Interviewer: The target is holo-[acyl-carrier-protein] synthase from Pseudomonadota: MIYGIGTDLVETSRITRLLEKYGERFARRLLTDEEWPEYAKSMQPAMFLAKRFAAKEALAKAFGTGIRHPVSLSHIGVTHDTLGKPYFKFHPELHTLVQNEGITRHHLSISDELNLACAFVILEK

The starting nanobody, numbered sequentially along its chain, is: QLQLVESGGGLVQAGGSMRLSCAASRNIRSFTAGWHRQAPGKQRELVAKIYLKSLYYADSVKGRFTISRDNTKNTVYLQMNSLKVEDTAVYYCAAHDHSVNKSYWGQGTQVTVSS

The predicted pose of the binder on its target:
Amino acid sequence: MIYGIGTDLVETSRITRLLEKYGERFARRLLTDEEWPEYAKSMQPAMFLAKRFAAKEALAKAFGTGIRHPVSLSHIGVTHDTLGKPYFKFHPELHTLVQNEGITRHHLSISDELNLACAFVILEK
Amino acid sequence: QLQLVESGGGLVQAGGSMRLSCAASRNIRSFTAGWHRQAPGKQRELVAKIYLKSLYYADSVKGRFTISRDNTKNTVYLQMNSLKVEDTAVYYCAAHDHSVNKSYWGQGTQVTVSS
Repeated sequence: MIYGIGTDLVETSRITRLLEKYGERFARRLLTDEEWPEYAKSMQPAMFLAKRFAAKEALAKAFGTGIRHPVSLSHIGVTHDTLGKPYFKFHPELHTLVQNEGITRHHLSISDELNLACAFVILEK
Repeated sequence: QLQLVESGGGLVQAGGSMRLSCAASRNIRSFTAGWHRQAPGKQRELVAKIYLKSLYYADSVKGRFTISRDNTKNTVYLQMNSLKVEDTAVYYCAAHDHSVNKSYWGQGTQVTVSS
């Protein structure tokens, strides 16, 4: 049974403007500590952040809450399995919400084309 | 199209210094610019990156190498100090255009550090 669905689109131009305005503080607020080493090495920082921003916004939409505690940027990690498939890794406080809402599985898909990142999230209960 | 041309490589004694230059055929102020190197028998590795005000250095070169750029000359630099034999590699300039999600590479310049 579907608990919720979320999608989000982020242009790299939005990310470059945020980086110009706020510097690395923006990236630090968007990314978990576990995500940071990969970001720091990326030759494509704007697309990296666009994908992560889109994924985390899509998740918040699937919850129906938007980005607000415990569905906060610092509680949402994005990682990949051995085949390169993306999935979420939740902070314990967010994991508690997931359990309390009866959410049993999630699905995450991330795509990019040119200067655009797209993410799609399904939460199952 | 963007073209990148490296210069400044060559032979240098261990402990010495060398500056690499990467001339771009047009303005790359909004691009990520970086230097990669590939030593014989090894994978190409990112050495240093500059994007806006953000800098990255590989642990193996921190404190010895400095990336910078001169936007009036469309040129990116790598200042390499306290060079070691293990810094011997072909050094490549790279730039990434975020607006079209496209990367560009130079042909590379050889740096050889002798003991």

Designer: Every structure and outcome here is a computed prediction, with no affinity measurement behind it.

Interviewer: What happens with G34V and Y56L together in the binder?

Designer: Predicted affinity is far lower, so the starting design remains the parent. There, G34 in CDR1 grazes the target's M43, and Y56 in CDR2 lies against the target's A40 and K41. The mutant has no reliable placement on the target. Added bulk at 34 or the missing ring at 56 could be responsible, but this pair cannot separate them.

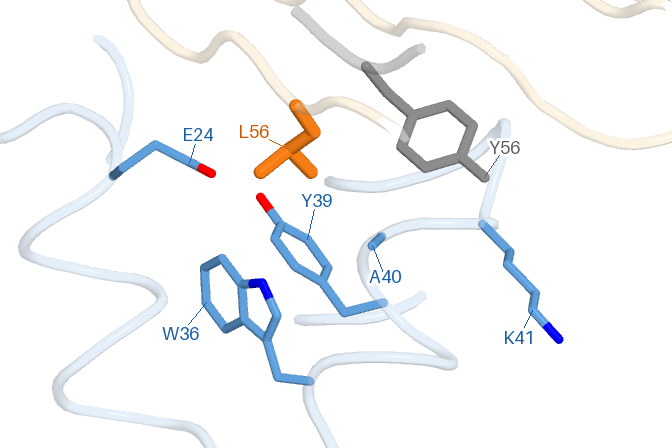
Binder mutation Y56L, with the old side chain gray, the new one orange, and target residues including Y39, A40 and K41 blue. Dashes in these pictures mark polar contacts in a single prediction; the text follows the consensus of the predictions, so the two can differ.

Interviewer: How does S54H, in CDR2, fare?

Designer: It is inferior by the score and is dropped. Serine hydrogen-bonds to the target's E24, whereas histidine touches that glutamate without the bond. A small hydroxyl probably suits the carboxylate better, and a new bond from binder T32 to the backbone of target M43 does not appear to compensate.

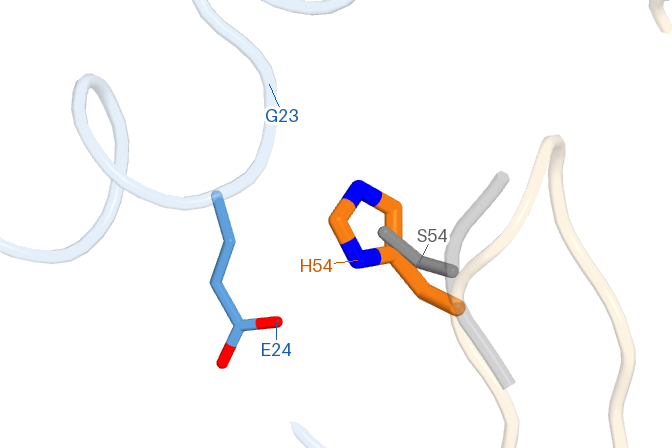
Binder mutation S54H beside target residues G23 and E24.

Interviewer: And L52M, in the same loop?

Designer: Predicted affinity is essentially unchanged, so leucine stays. Both side chains rest against the target's L19 and E20. Methionine is similarly sized and also hydrophobic, which may be all this patch of helix asks for.

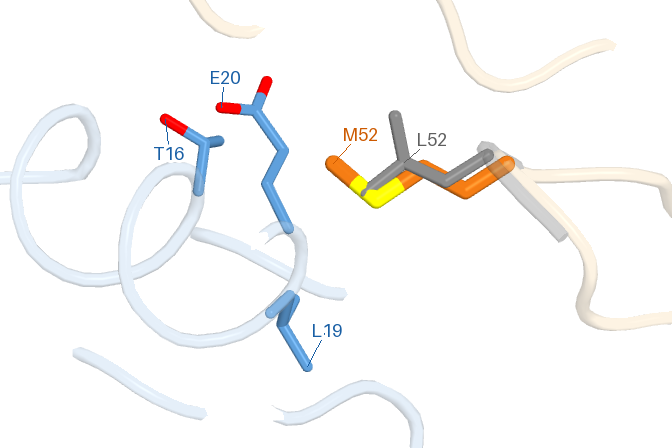
Binder mutation L52M with target residues T16, L19 and E20.

Interviewer: What does K49L do?

Designer: It is expected to reduce affinity sharply. The parent's K49, in CDR2, hydrogen-bonds to the target backbone at A40 and S42 while lying along M43. Leucine is hydrophobic like the lysine stem but has no amino group to offer backbone carbonyls. That plausibly explains why no convincing complex emerges.

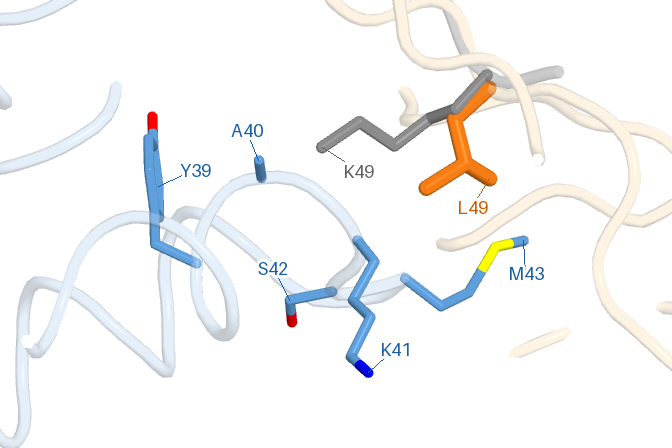
Binder mutation K49L near target residues A40, S42 and M43.

Interviewer: What about N101W, in CDR3?

Designer: That is a large predicted loss. Asparagine contacts L114 in a target loop, and with tryptophan the binder's position becomes uncertain. A nearby leucine might seem to invite a hydrophobic partner, but the indole may simply be too big for the space.

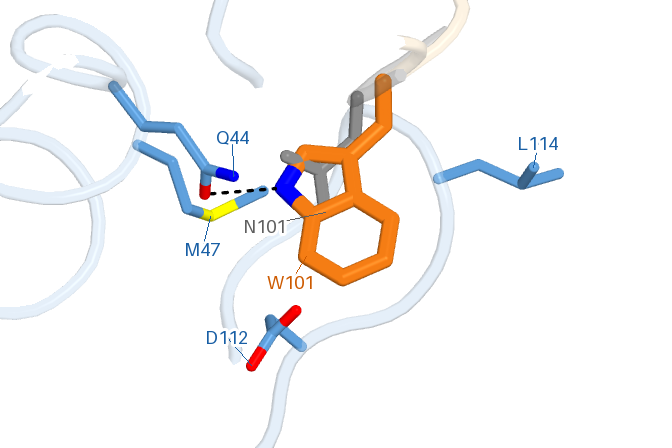
Binder mutation N101W among target residues Q44, M47, D112 and L114.

Interviewer: How does G34Y compare with the parent?

Designer: It is far inferior by the score. Glycine only skims the target's M43, and the tyrosine design finds no dependable binding arrangement. My inference is that glycine matters for the room it leaves, since binder T32, H36 and K49 all gather around that methionine.

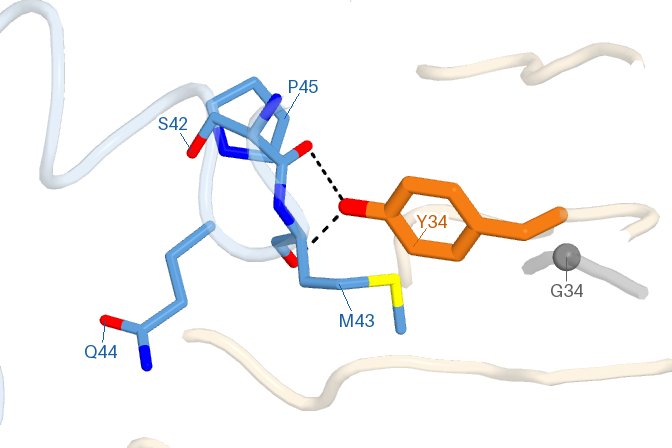
Binder mutation G34Y with target residues S42, M43, Q44 and P45.

Interviewer: Suppose T32M is combined with H96N?

Designer: Predicted affinity falls steeply. In the parent, T32 in CDR1 sits against the target's M43 and P45, and H96 in CDR3 meets the intervening Q44. The mutations lengthen one side chain and remove a ring from the other. Either could spoil the fit, and there is no trustworthy modelled complex to suggest which.

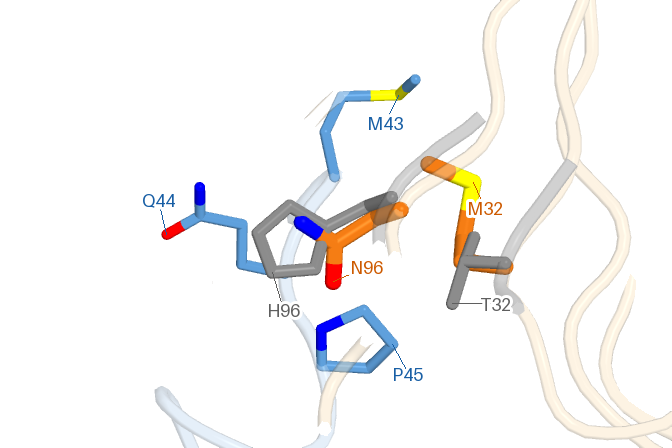
Binder mutations T32M and H96N around target residues M43, Q44 and P45.

Interviewer: What comes of Y51I?

Designer: A large predicted loss, with no well-defined complex. The binder's Y51, in CDR2, touches both L19 and P45 of the target. Isoleucine is hydrophobic too, but it is shorter and branched, and probably cannot span those residues as a flat ring does.

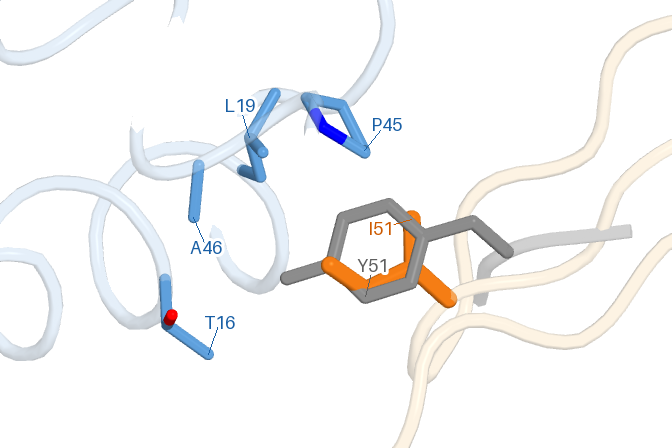
Binder mutation Y51I near target residues T16, L19, P45 and A46.

Interviewer: And Y51L with Y56M?

Designer: This design is far inferior by the score, so the parent is unchanged. It replaces the ring against target L19 and P45 and the ring against target A40 and K41, and its placement is unresolved. The result fits a preference for aromatic side chains in CDR2, although neither mutation is isolated.

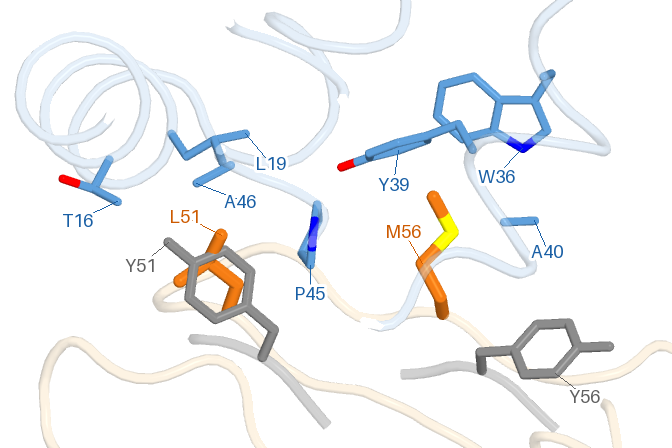
Binder mutations Y51L and Y56M with target residues including L19, A40 and P45.

Interviewer: What does S30K, in CDR1, do?

Designer: It is expected to enhance affinity, and this design becomes the parent. Serine has no consistent contact with the target, while lysine forms a salt bridge with the target's E20. Its length and positive charge apparently let it reach an acidic helix residue that serine cannot.

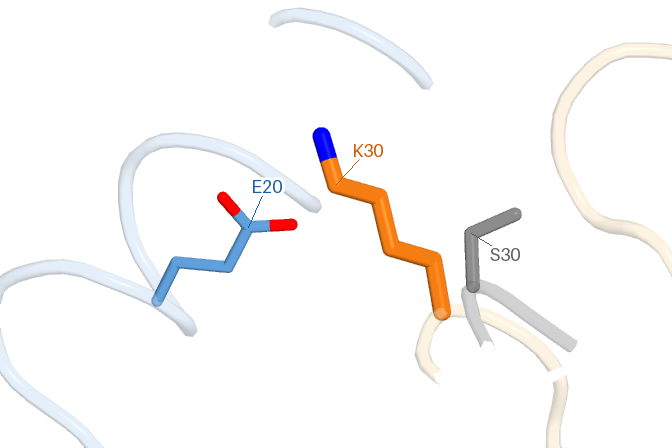
Binder mutation S30K beside target residue E20.

Interviewer: With K30 in place, how does N101F fare?

Designer: Predicted affinity is much lower, so asparagine stays. In this parent, N101 touches the target's L114 and hydrogen-bonds to its backbone. Phenylalanine contacts target Q44, M47 and L114 but cannot make that bond. Binder T32 also gains a bond to the backbone of target M43. Taken with N101W, this suggests that broader aromatic contact is a poor substitute for a compact polar group here.

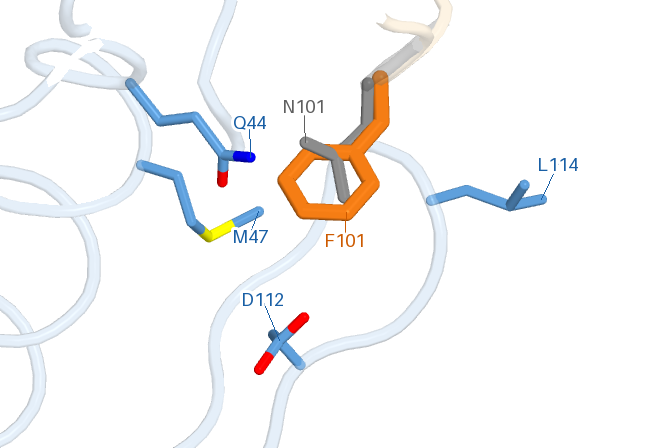
Binder mutation N101F among target residues Q44, M47, D112 and L114.

Interviewer: What about H98S and S99Y, neighbours in CDR3?

Designer: They bring a predicted gain, and both are carried forward. Serine at 98 keeps the hydrogen bond from its backbone to target T12, and trades histidine's packing against T16, Q44, P45 and A46 for a hydrogen bond to T16. At 99, serine merely brushes target N115, whereas tyrosine lies along the target helix at S13, T16, R17 and E20, hydrogen-bonding to E20. Binder H96 and N101 also pick up target M43 and N115, respectively. The tyrosine's coverage is a tempting explanation, but the credit belongs to the pair.

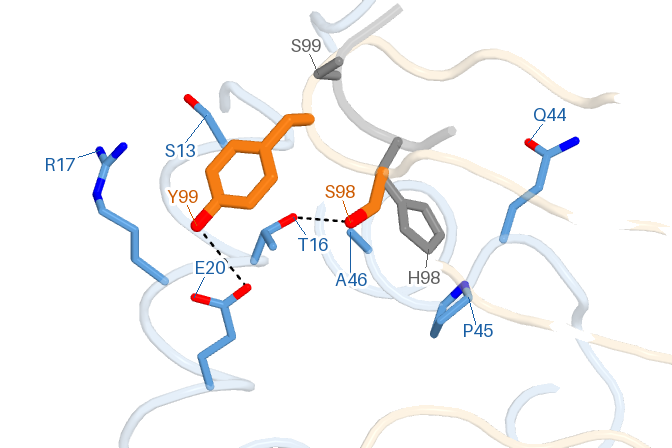
Binder mutations H98S and S99Y with target residues including S13, T16, R17 and E20.

Interviewer: How do T32I and N101P behave together?

Designer: They are expected to reduce affinity greatly, and no credible complex results. Isoleucine enlarges the side chain facing target M43 and P45. Proline constrains CDR3 and removes the hydrogen-bond donors from a residue that bonds to the backbone of target L114 and touches N115. Either change might be enough.

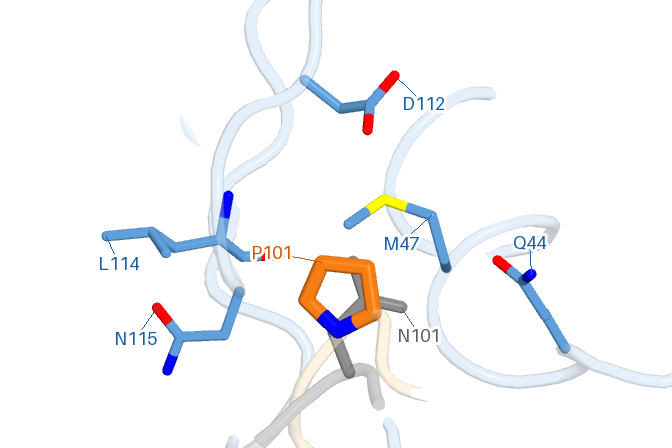
Binder mutation N101P, overlaid on the parent's pose, near target residues M47, L114 and N115.

Interviewer: And Y56F with Y99V?

Designer: Predicted affinity is lower, so both tyrosines stay. Phenylalanine at 56 preserves the contacts with target A40 and K41. Valine at 99 gives up the helix contacts and the bond to target E20, only grazing N115. Binder H96 and N101 also lose target M43 and N115, respectively. That points toward position 99, though a role for the Y56 hydroxyl cannot be excluded.

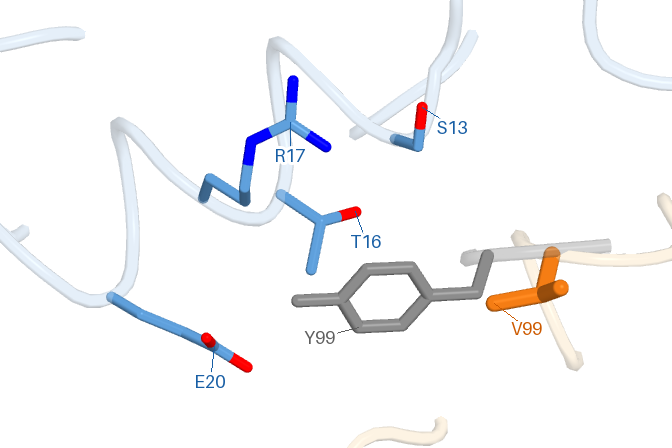
Binder mutation Y99V with target residues S13, T16, R17 and E20.

Interviewer: What is the result of T32Y plus S54N?

Designer: A large predicted loss. Tyrosine at 32 keeps target M43 but loses P45, while binder L46 and K49 come away from M43 and binder K30 from target E20. Asparagine at 54 leans on target E24, which serine hardly reaches in this parent. CDR3 gains backbone hydrogen bonds to target T12 and T16 and a contact with M47. The bulky ring may be tilting the binder, but that is an inference from a double mutation.

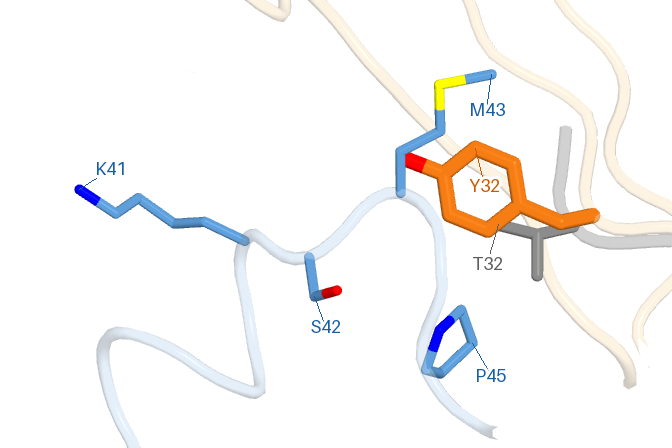
Binder mutation T32Y near target residues K41, S42, M43 and P45.

Interviewer: How about K30Y with K49N?

Designer: That design is far inferior by the score and has no settled position on the target. It removes the positive charge beside target E20 and shortens the side chain that reaches the target backbone at A40 and S42. The result agrees with K49L, although K30Y may contribute too.

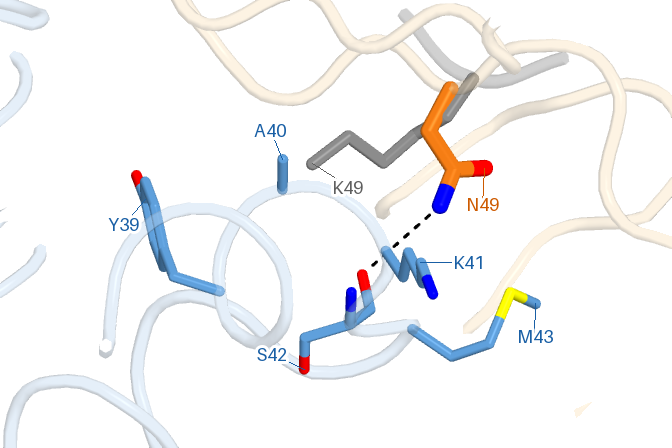
Binder mutation K49N near target residues A40, S42 and M43.

Interviewer: What does S98N do?

Designer: It is superior by the score and becomes the parent. Serine hydrogen-bonds to target T16 and, through its own backbone, to T12. Asparagine uses its backbone to bond to both, nestles against target T16, P45 and A46, and hydrogen-bonds to the backbone of A46. The backbone of binder Y99 now bonds to target T12 too, and binder N101 shifts its packing from target L114 to M47. The amide seems long enough to link the two target helices.

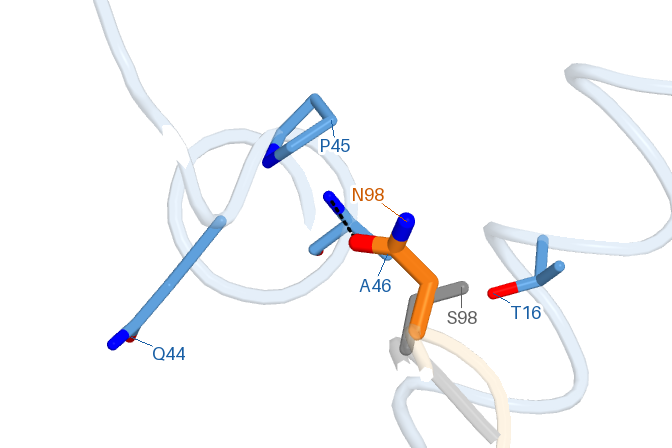
Binder mutation S98N among target residues T16, Q44, P45 and A46.

Interviewer: On that parent, what happens with G34L?

Designer: Predicted affinity is far lower, and glycine is retained. Leucine makes real contact with target M43, which glycine scarcely does, and binder W105 joins it. However, binder T32, L46 and K49 all lose that methionine. Filling the space seems to displace M43 from its pocket, which would also fit the valine and tyrosine designs.

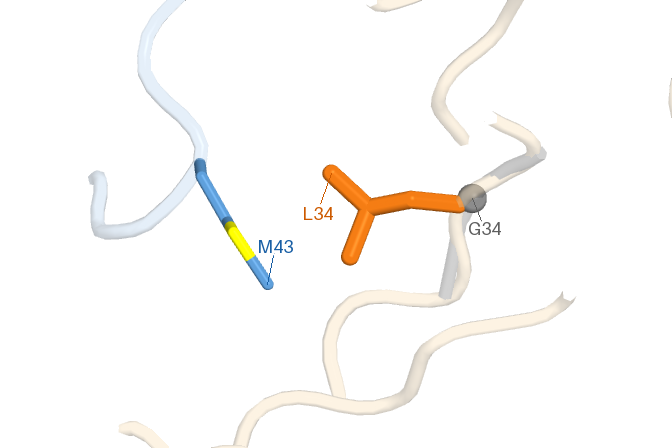
Binder mutation G34L beside target residue M43.

Interviewer: And V100T, in CDR3?

Designer: It is about level by the score, so valine stays. Valine has only glancing contact with target T12, L114 and N115, and threonine likewise with L114 and N115. Exchanging a methyl for a hydroxyl probably matters little at so peripheral a position.

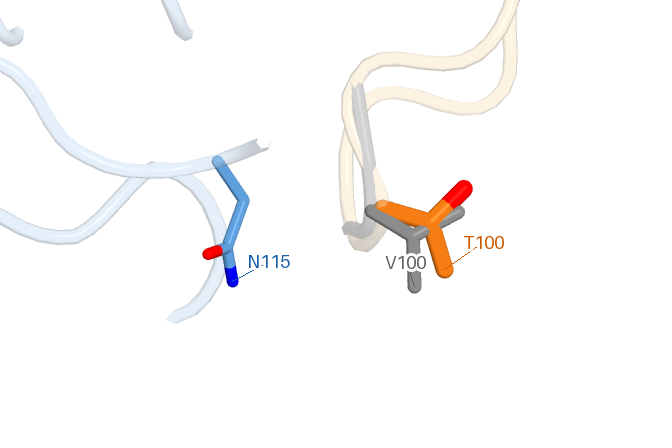
Binder mutation V100T beside target residue N115.

Interviewer: Which design is best overall?

Designer: The one carrying S30K, H98N and S99Y relative to the start. Its predicted affinity is far higher than the starting design's, and its interface is modelled with confidence. Its sequence is: QLQLVESGGGLVQAGGSMRLSCAASRNIRKFTAGWHRQAPGKQRELVAKIYLKSLYYADSVKGRFTISRDNTKNTVYLQMNSLKVEDTAVYYCAAHDNYVNKSYWGQGTQVTVSS

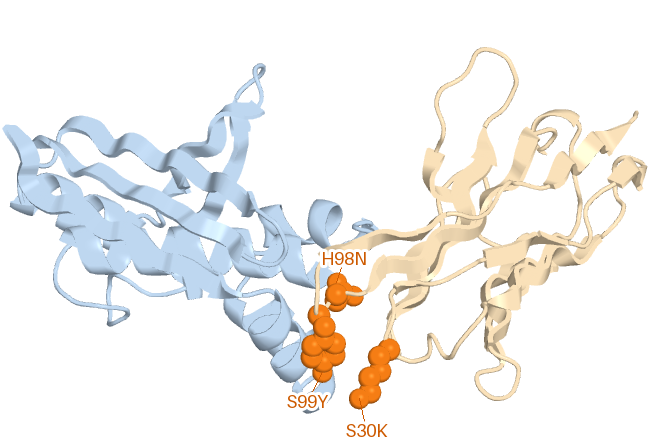
The whole final complex, with the target pale blue, the binder pale orange, and the side chains changed by S30K, H98N and S99Y as orange spheres.

Interviewer: So what does this target want from a binder?

Designer: The predictions favor a pocket around the target's M43, lined by binder T32, H36, L46, K49 and H96, with glycine at 34 leaving room. Position 49 appears to need a long hydrogen-bond donor that reaches the target backbone. An aromatic ring is favored at 51, against target L19 and P45, and less certainly at 56, against A40 and K41.

Along the target's helices, they favor a positive charge at binder position 30 for E20, a small hydroxyl at 54 for E24, an amide at 98 between T16 and A46, and probably tyrosine at 99 to cover the stretch from S13 to E20. A compact polar asparagine suits 101, beside the backbone of target L114. Binder positions 52 and 100 tolerate conservative changes.

They argue against bulk at 34, large aromatics at 101, aliphatic replacements for Y51 and the loss of K49. Larger side chains at 32 also look risky, though they appear only in paired mutations. The predicted gains come from improving polar contacts and coverage around the M43 pocket while keeping the pocket itself intact.